# Substitutions in an antibody Fv against anti-sigma F factor antagonist

The target was the anti-sigma F factor antagonist from Bacillota: MGEIVKVKDDMLKINLKGEIDHHIASIIKDEIDRYIEKHKIKNILFNFKDVSFMDSSGVGMIIGRYKKLQKTGGKIGVIYLTPQVKKIFDISGLLNIVNCFRDEREAIEKL

The starting Fv, numbered sequentially along its heavy (H:) and light (L:) chains, was: VH: QVQLVQSGAEVKKPGASVKVSCKAFGYNFSISSIHWVRQAPGQGLEWVGWIILLADLTNYAQKFQGRVTMTRDTSISTAYMELSRLRSDDTAVYYCARRGEGVSGLAIWGQGTMVTVSS VL: DIQMTQSPSSVSASVGDRVTIACRASESYYNRLNWYQQRPGKAPQLLIYAITSLLSGVPSRFSGSGSGTDFTLTINSLQPEDFATYYCQQSKPPPSTFGGGTKLEIK

Structures and outcomes alike came from computer prediction, with nothing measured in a laboratory.

## Step 1: H:V103H

H:V103, in CDR-H3, hydrogen-bonded through its backbone to target D90. With histidine there, predicted affinity fell sharply, and the starting design remained the parent. The variant could not be placed reliably on the target, so a poor fit of the larger ring was only a possible explanation.

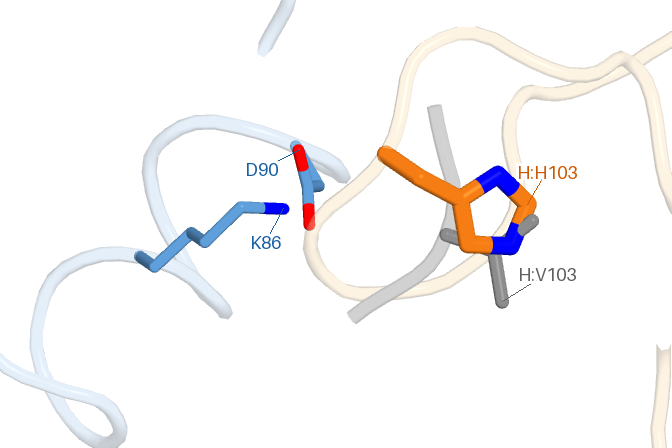
H:V103H laid onto the parent's pose, with the old side chain gray, the new one orange and target K86 and D90 blue. The close-ups each come from a single predicted structure, whose polar contacts are dashed; the description keeps to bonds found in a majority of the models.

## Step 2: H:A55G

In CDR-H2, H:A55 rested against target I63 and made a backbone hydrogen bond to target K67. Glycine was predicted to be beneficial and was carried forward. It kept the bond and gave up the packing, suggesting that backbone freedom mattered more than the methyl group.

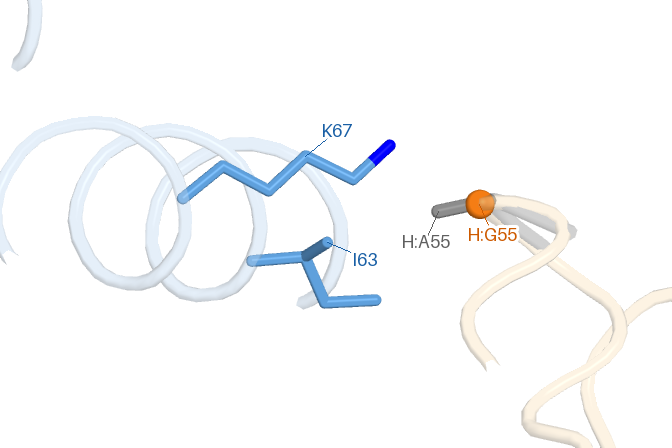
H:A55G beside target I63 and K67.

## Step 3: H:R98K

H:R98 of CDR-H3 only grazed target I91. Lysine reduced predicted binding and was dropped. No dependable model of the complex emerged to explain this, but positive charge alone apparently could not replace arginine.

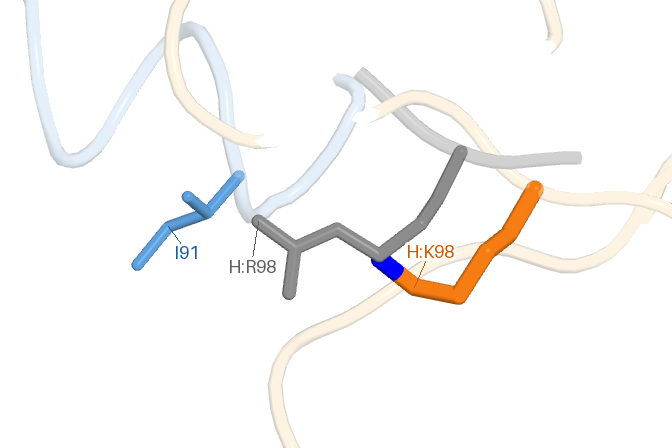
H:R98K near target I91.

## Step 4: H:W50N

The indole of H:W50, in CDR-H2, lay against target N96 and I97. Asparagine was predicted to be severely damaging, so tryptophan stayed. The variant's binding geometry was uncertain, though a small amide probably could not supply the ring's broad packing surface.

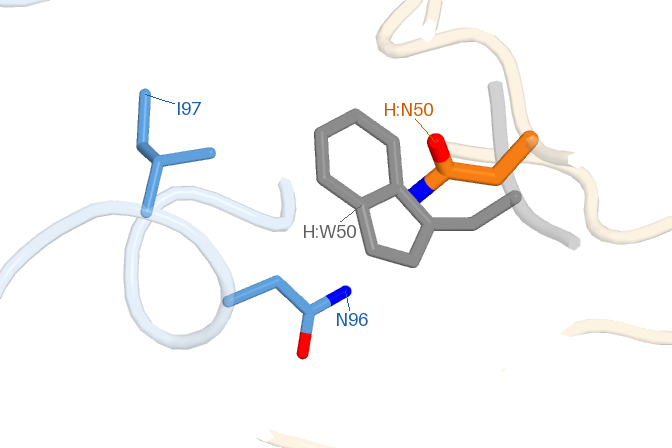
H:W50N with target N96 and I97.

## Step 5: H:E101Y

H:E101, in CDR-H3, contacted target I91. Tyrosine left predicted binding essentially unchanged and was not adopted. It reached both target K87 and I91, so added contact did not by itself bring a gain.

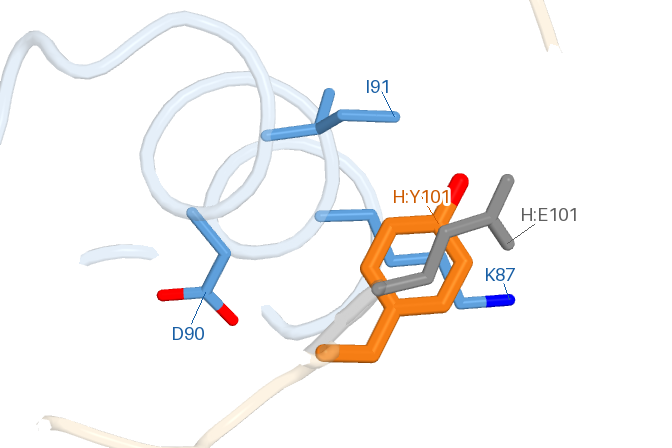
H:E101Y among target K87, D90 and I91.

## Step 6: H:E101A

The same glutamate, still against target I91, was next replaced by alanine. Predicted affinity rose, and this variant became the parent. Like tyrosine, alanine touched target K87 and I91. Its advantage may have come from removing a charge beside a hydrophobic residue without adding bulk.

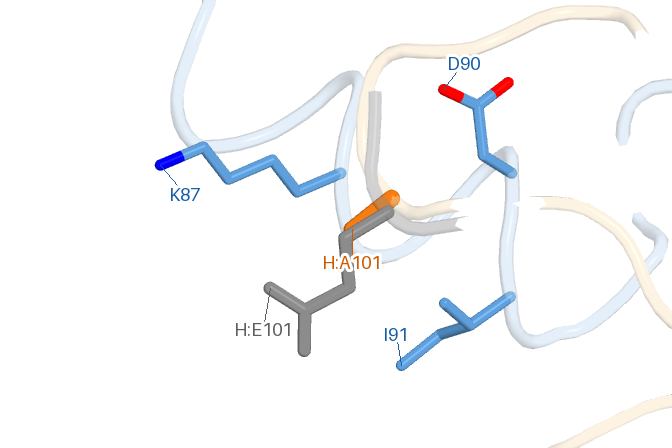
H:E101A among target K87, D90 and I91.

## Step 7: H:S33L

H:S33 of CDR-H1 shared a backbone-to-backbone hydrogen bond with target I91. Leucine was expected to hurt badly and was discarded. That bond survived, leucine met target G93, and H:I31 gained contacts with target I91 and S92. However, CDR-H3 lost packing against target K87 and L95, along with the bond from H:V103 to target D90. The extra bulk plausibly displaced the neighboring loop.

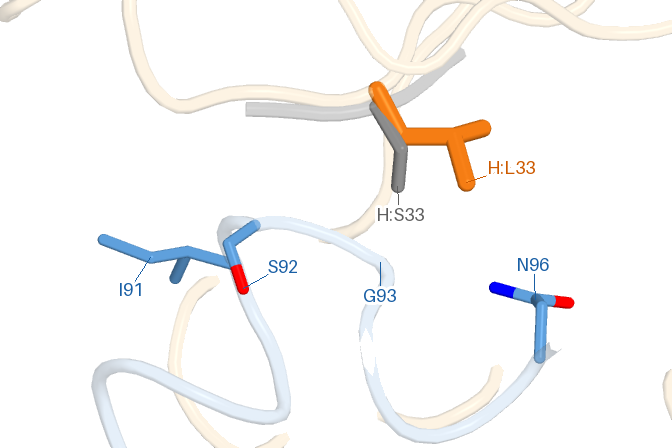
H:S33L with target I91, S92, G93 and N96.

## Step 8: L:P94G

L:P94, in CDR-L3, made only glancing contact with target N96. Glycine greatly improved predicted binding and entered the parent. Its backbone hydrogen-bonded to that of target N96, while H:R99 gained a bond to the same residue and L:Y30 engaged target E106. Proline restricts the backbone and lacks an amide hydrogen, so lifting either limitation could have allowed the new pairing.

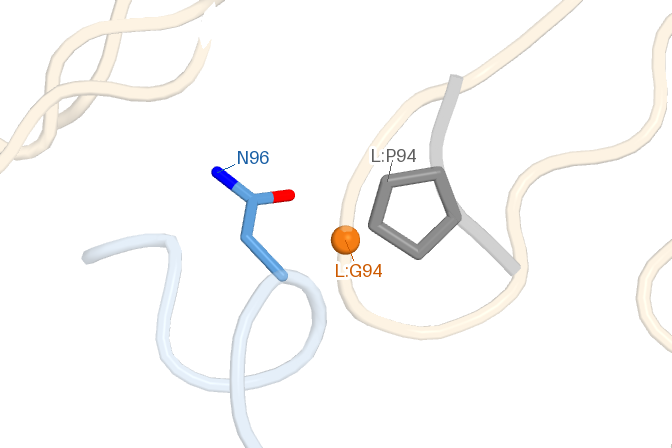
L:P94G beside target N96.

## Step 9: H:L57W

H:L57 of CDR-H2 nestled against target Y66 and I97. Tryptophan was predicted to be strongly deleterious, and leucine was retained. The ring contacted target I63, Y66 and K67 but left I97. H:H35 gained a bond to target N96, while H:S33 lost one to the backbone of target I91, suggesting that an oversized side chain shifted the fit.

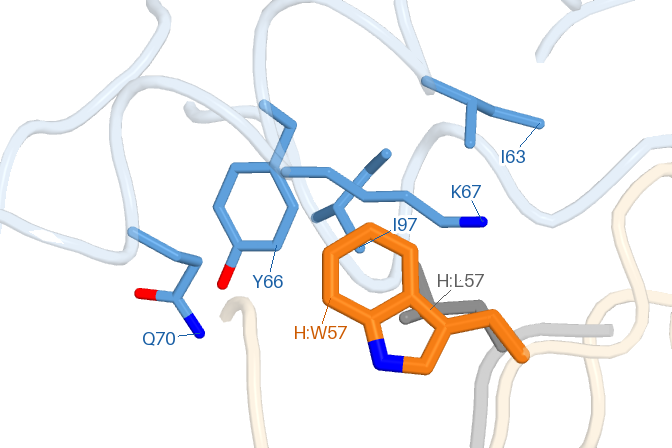
H:L57W among target I63, Y66, K67, Q70 and I97.

## Step 10: H:W50L

Leucine replaced H:W50, which covered target N96 and I97. Predicted affinity fell steeply, and the parent stood. Leucine reached only target N96, while H:R99 lost target L95 and L:Y30 lost target E106. Together with step 4, this suggested a need for the large, flat ring that hydrophobicity alone could not meet.

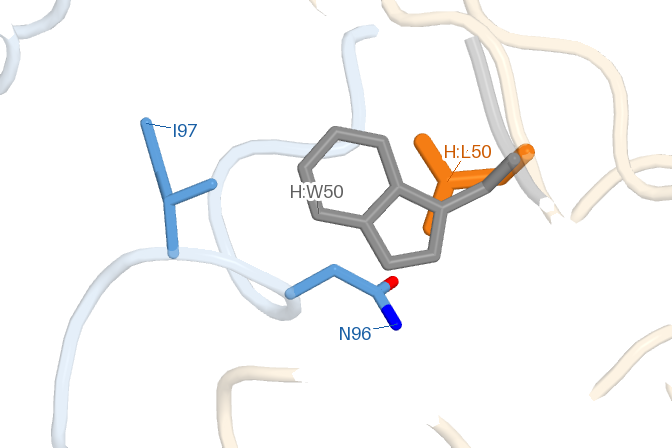
H:W50L with target N96 and I97.

## Step 11: L:Y30H

L:Y30, in CDR-L1, lay against target C100, F101 and E106, hydrogen-bonding to E106 and the C100 backbone. Histidine was predicted to be neutral and was not kept. It touched target F101 and K110 without those bonds, so this patch seemed to accept alternative ring contacts.

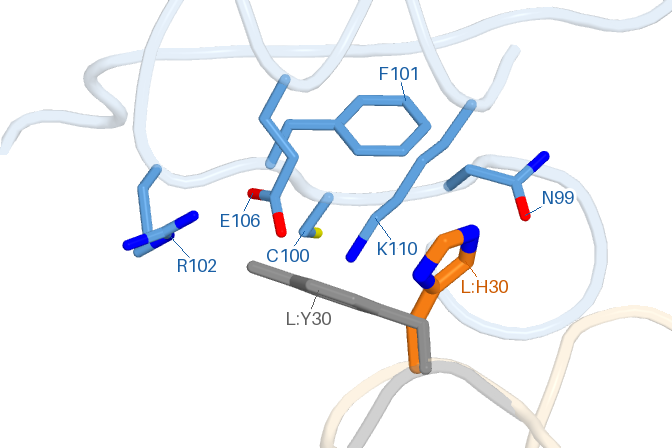
L:Y30H near target C100, F101, E106 and K110.

## Step 12: H:L54V + H:G102K

H:L54 of CDR-H2 contacted target S56, V59 and I63, while the backbone of H:G102 in CDR-H3 bonded to target D90. The pair greatly reduced predicted binding and was rejected. Valine no longer reached target S56, whereas lysine kept the backbone bond and touched target K87. Other heavy-chain contacts with target I91 and L95 were lost. Either shorter reach or crowding in CDR-H3 could have been responsible.

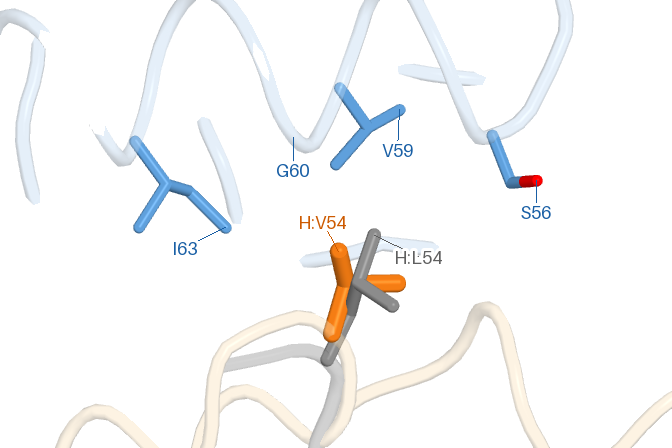
H:L54V with target S56, V59, G60 and I63.

## Step 13: H:S32N + H:W50N

H:S32 of CDR-H1 touched target I91, and H:W50 lay across target N96 and I97. The two asparagines were predicted to be highly damaging and were not retained. The model found no trustworthy placement. Given step 4, losing the indole could have sufficed, leaving the effect of H:S32N unknown.

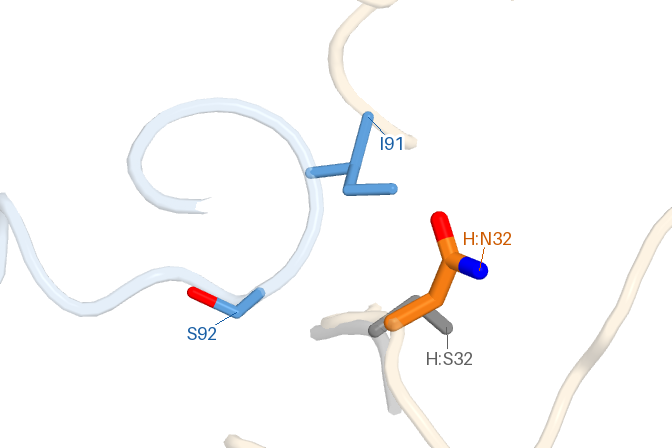
H:S32N beside target I91 and S92.

## Step 14: H:R98K

H:R98, still just brushing target I91, was changed to lysine in the newer parent. Predicted affinity fell again, so arginine remained. Lysine made no persistent target contact, H:S32 and H:S33 lost interactions with target I91, and H:R99 left target L95. Arginine may therefore have helped position the surrounding loops.

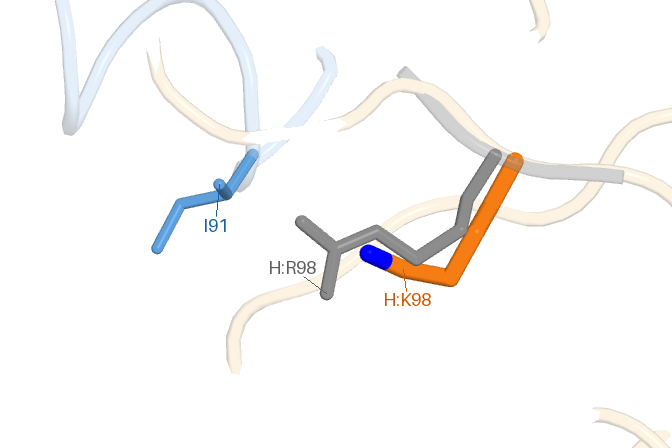
H:R98K near target I91.

## Step 15: H:G102D

H:G102 bonded to target D90 through its backbone. Aspartate was expected to hurt severely, and glycine stayed. The bond persisted and aspartate touched target K87, but its carboxylate sat close to that of target D90, probably causing repulsion. Nearby contacts with target K87, I91 and L95 disappeared. Crowding could also have contributed, as it might have with lysine in step 12.

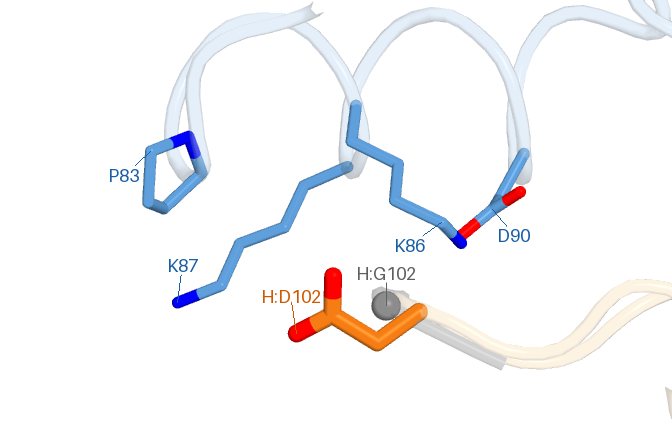
H:G102D among target P83, K86, K87 and D90.

## Step 16: L:R32I

L:R32, in CDR-L1, leaned on target L95 and hydrogen-bonded to the backbones of target L95 and V98. Isoleucine was predicted to be tolerated, without a gain, and the parent was kept. The packing remained, but the bonds went, as did H:R99's contact with target L95. Those bonds may have offered little advantage over bonds to water.

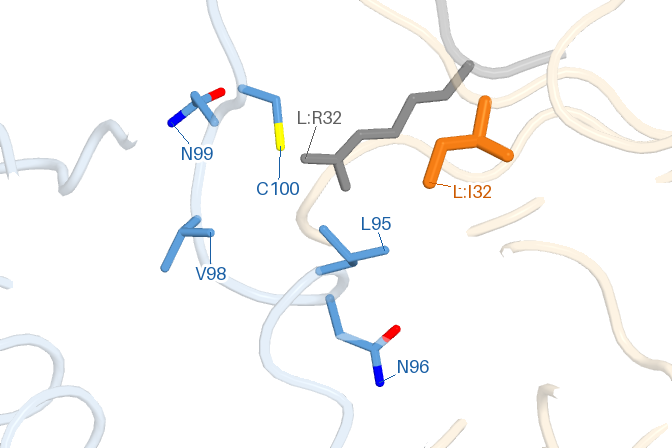
L:R32I with target L95, N96, V98, N99 and C100.

## Step 17: H:L53I + L:K92P

Neither H:L53 in CDR-H2 nor L:K92 in CDR-L3 consistently touched the target in this parent. The pair was predicted to be advantageous and was carried forward. Isoleucine still made no lasting contact, and proline only skimmed target L95 and N96. L:Y30 gained packing with target R102 but lost its bond to E106, while H:S32 and H:L54 left target I91 and S56, respectively. These contacts did not explain the gain. Altered loop shape was possible, but neither substitution could be credited alone.

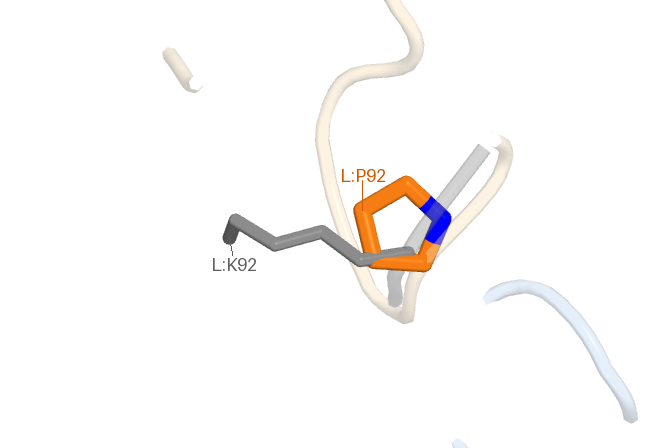
L:K92P, with no target residue close enough to draw.

## Step 18: L:P95T

L:P95 of CDR-L3 had no stable contact with the target. With threonine, predicted binding was about unchanged, and proline was retained. Threonine did not engage the target either, suggesting that this position depended little on proline's rigidity.

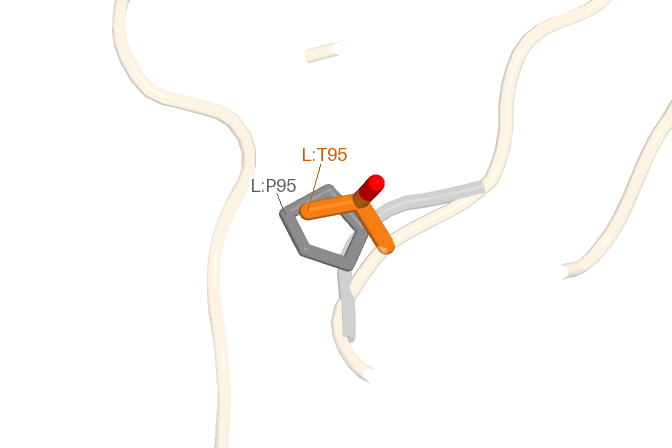
L:P95T, with no target residue within drawing range.

## The final design

The best design was the parent from step 17: VH: QVQLVQSGAEVKKPGASVKVSCKAFGYNFSISSIHWVRQAPGQGLEWVGWIIILGDLTNYAQKFQGRVTMTRDTSISTAYMELSRLRSDDTAVYYCARRGAGVSGLAIWGQGTMVTVSS VL: DIQMTQSPSSVSASVGDRVTIACRASESYYNRLNWYQQRPGKAPQLLIYAITSLLSGVPSRFSGSGSGTDFTLTINSLQPEDFATYYCQQSPPGPSTFGGGTKLEIK

It carried H:L53I + H:A55G + H:E101A + L:K92P + L:P94G, and its predicted binding was greatly improved over the start, with a confidently modelled interface.

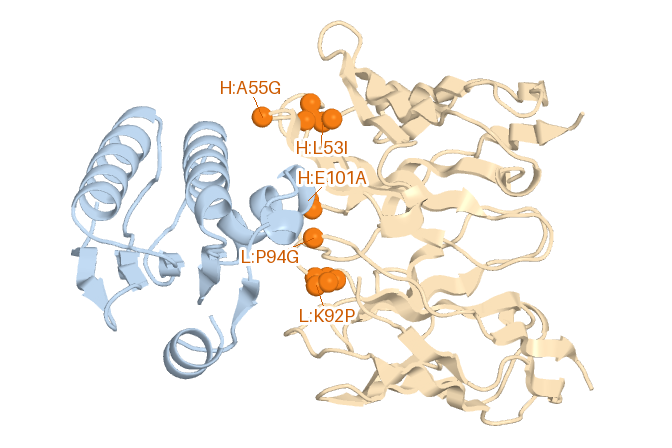
The final complex, with the target pale blue, the binder pale orange and side chains that differ from the start as orange spheres.

## What the predictions favored for this target

The modelled interface centered on target D90 to I97. Around target N96 and I97, the predictions favored a broad aromatic ring at H:50, leucine at H:57, and glycine at L:94 for backbone pairing. H:H35 and H:R99 added hydrogen bonds to target N96, while H:I52 and H:L54 supplied aliphatic packing against target I97 and I63, respectively.

Small residues were preferred where the chains came close: serine at H:33, glycine at H:55 and H:102, and alanine at H:101. Valine at H:103 and arginine at H:98 also outperformed their replacements, whereas L:30, L:32 and L:95 each accepted the alternative tried.

The predictions argued against shrinking H:W50, adding bulk at H:33, H:57 or H:103, and placing an acidic side chain at H:102 beside target D90.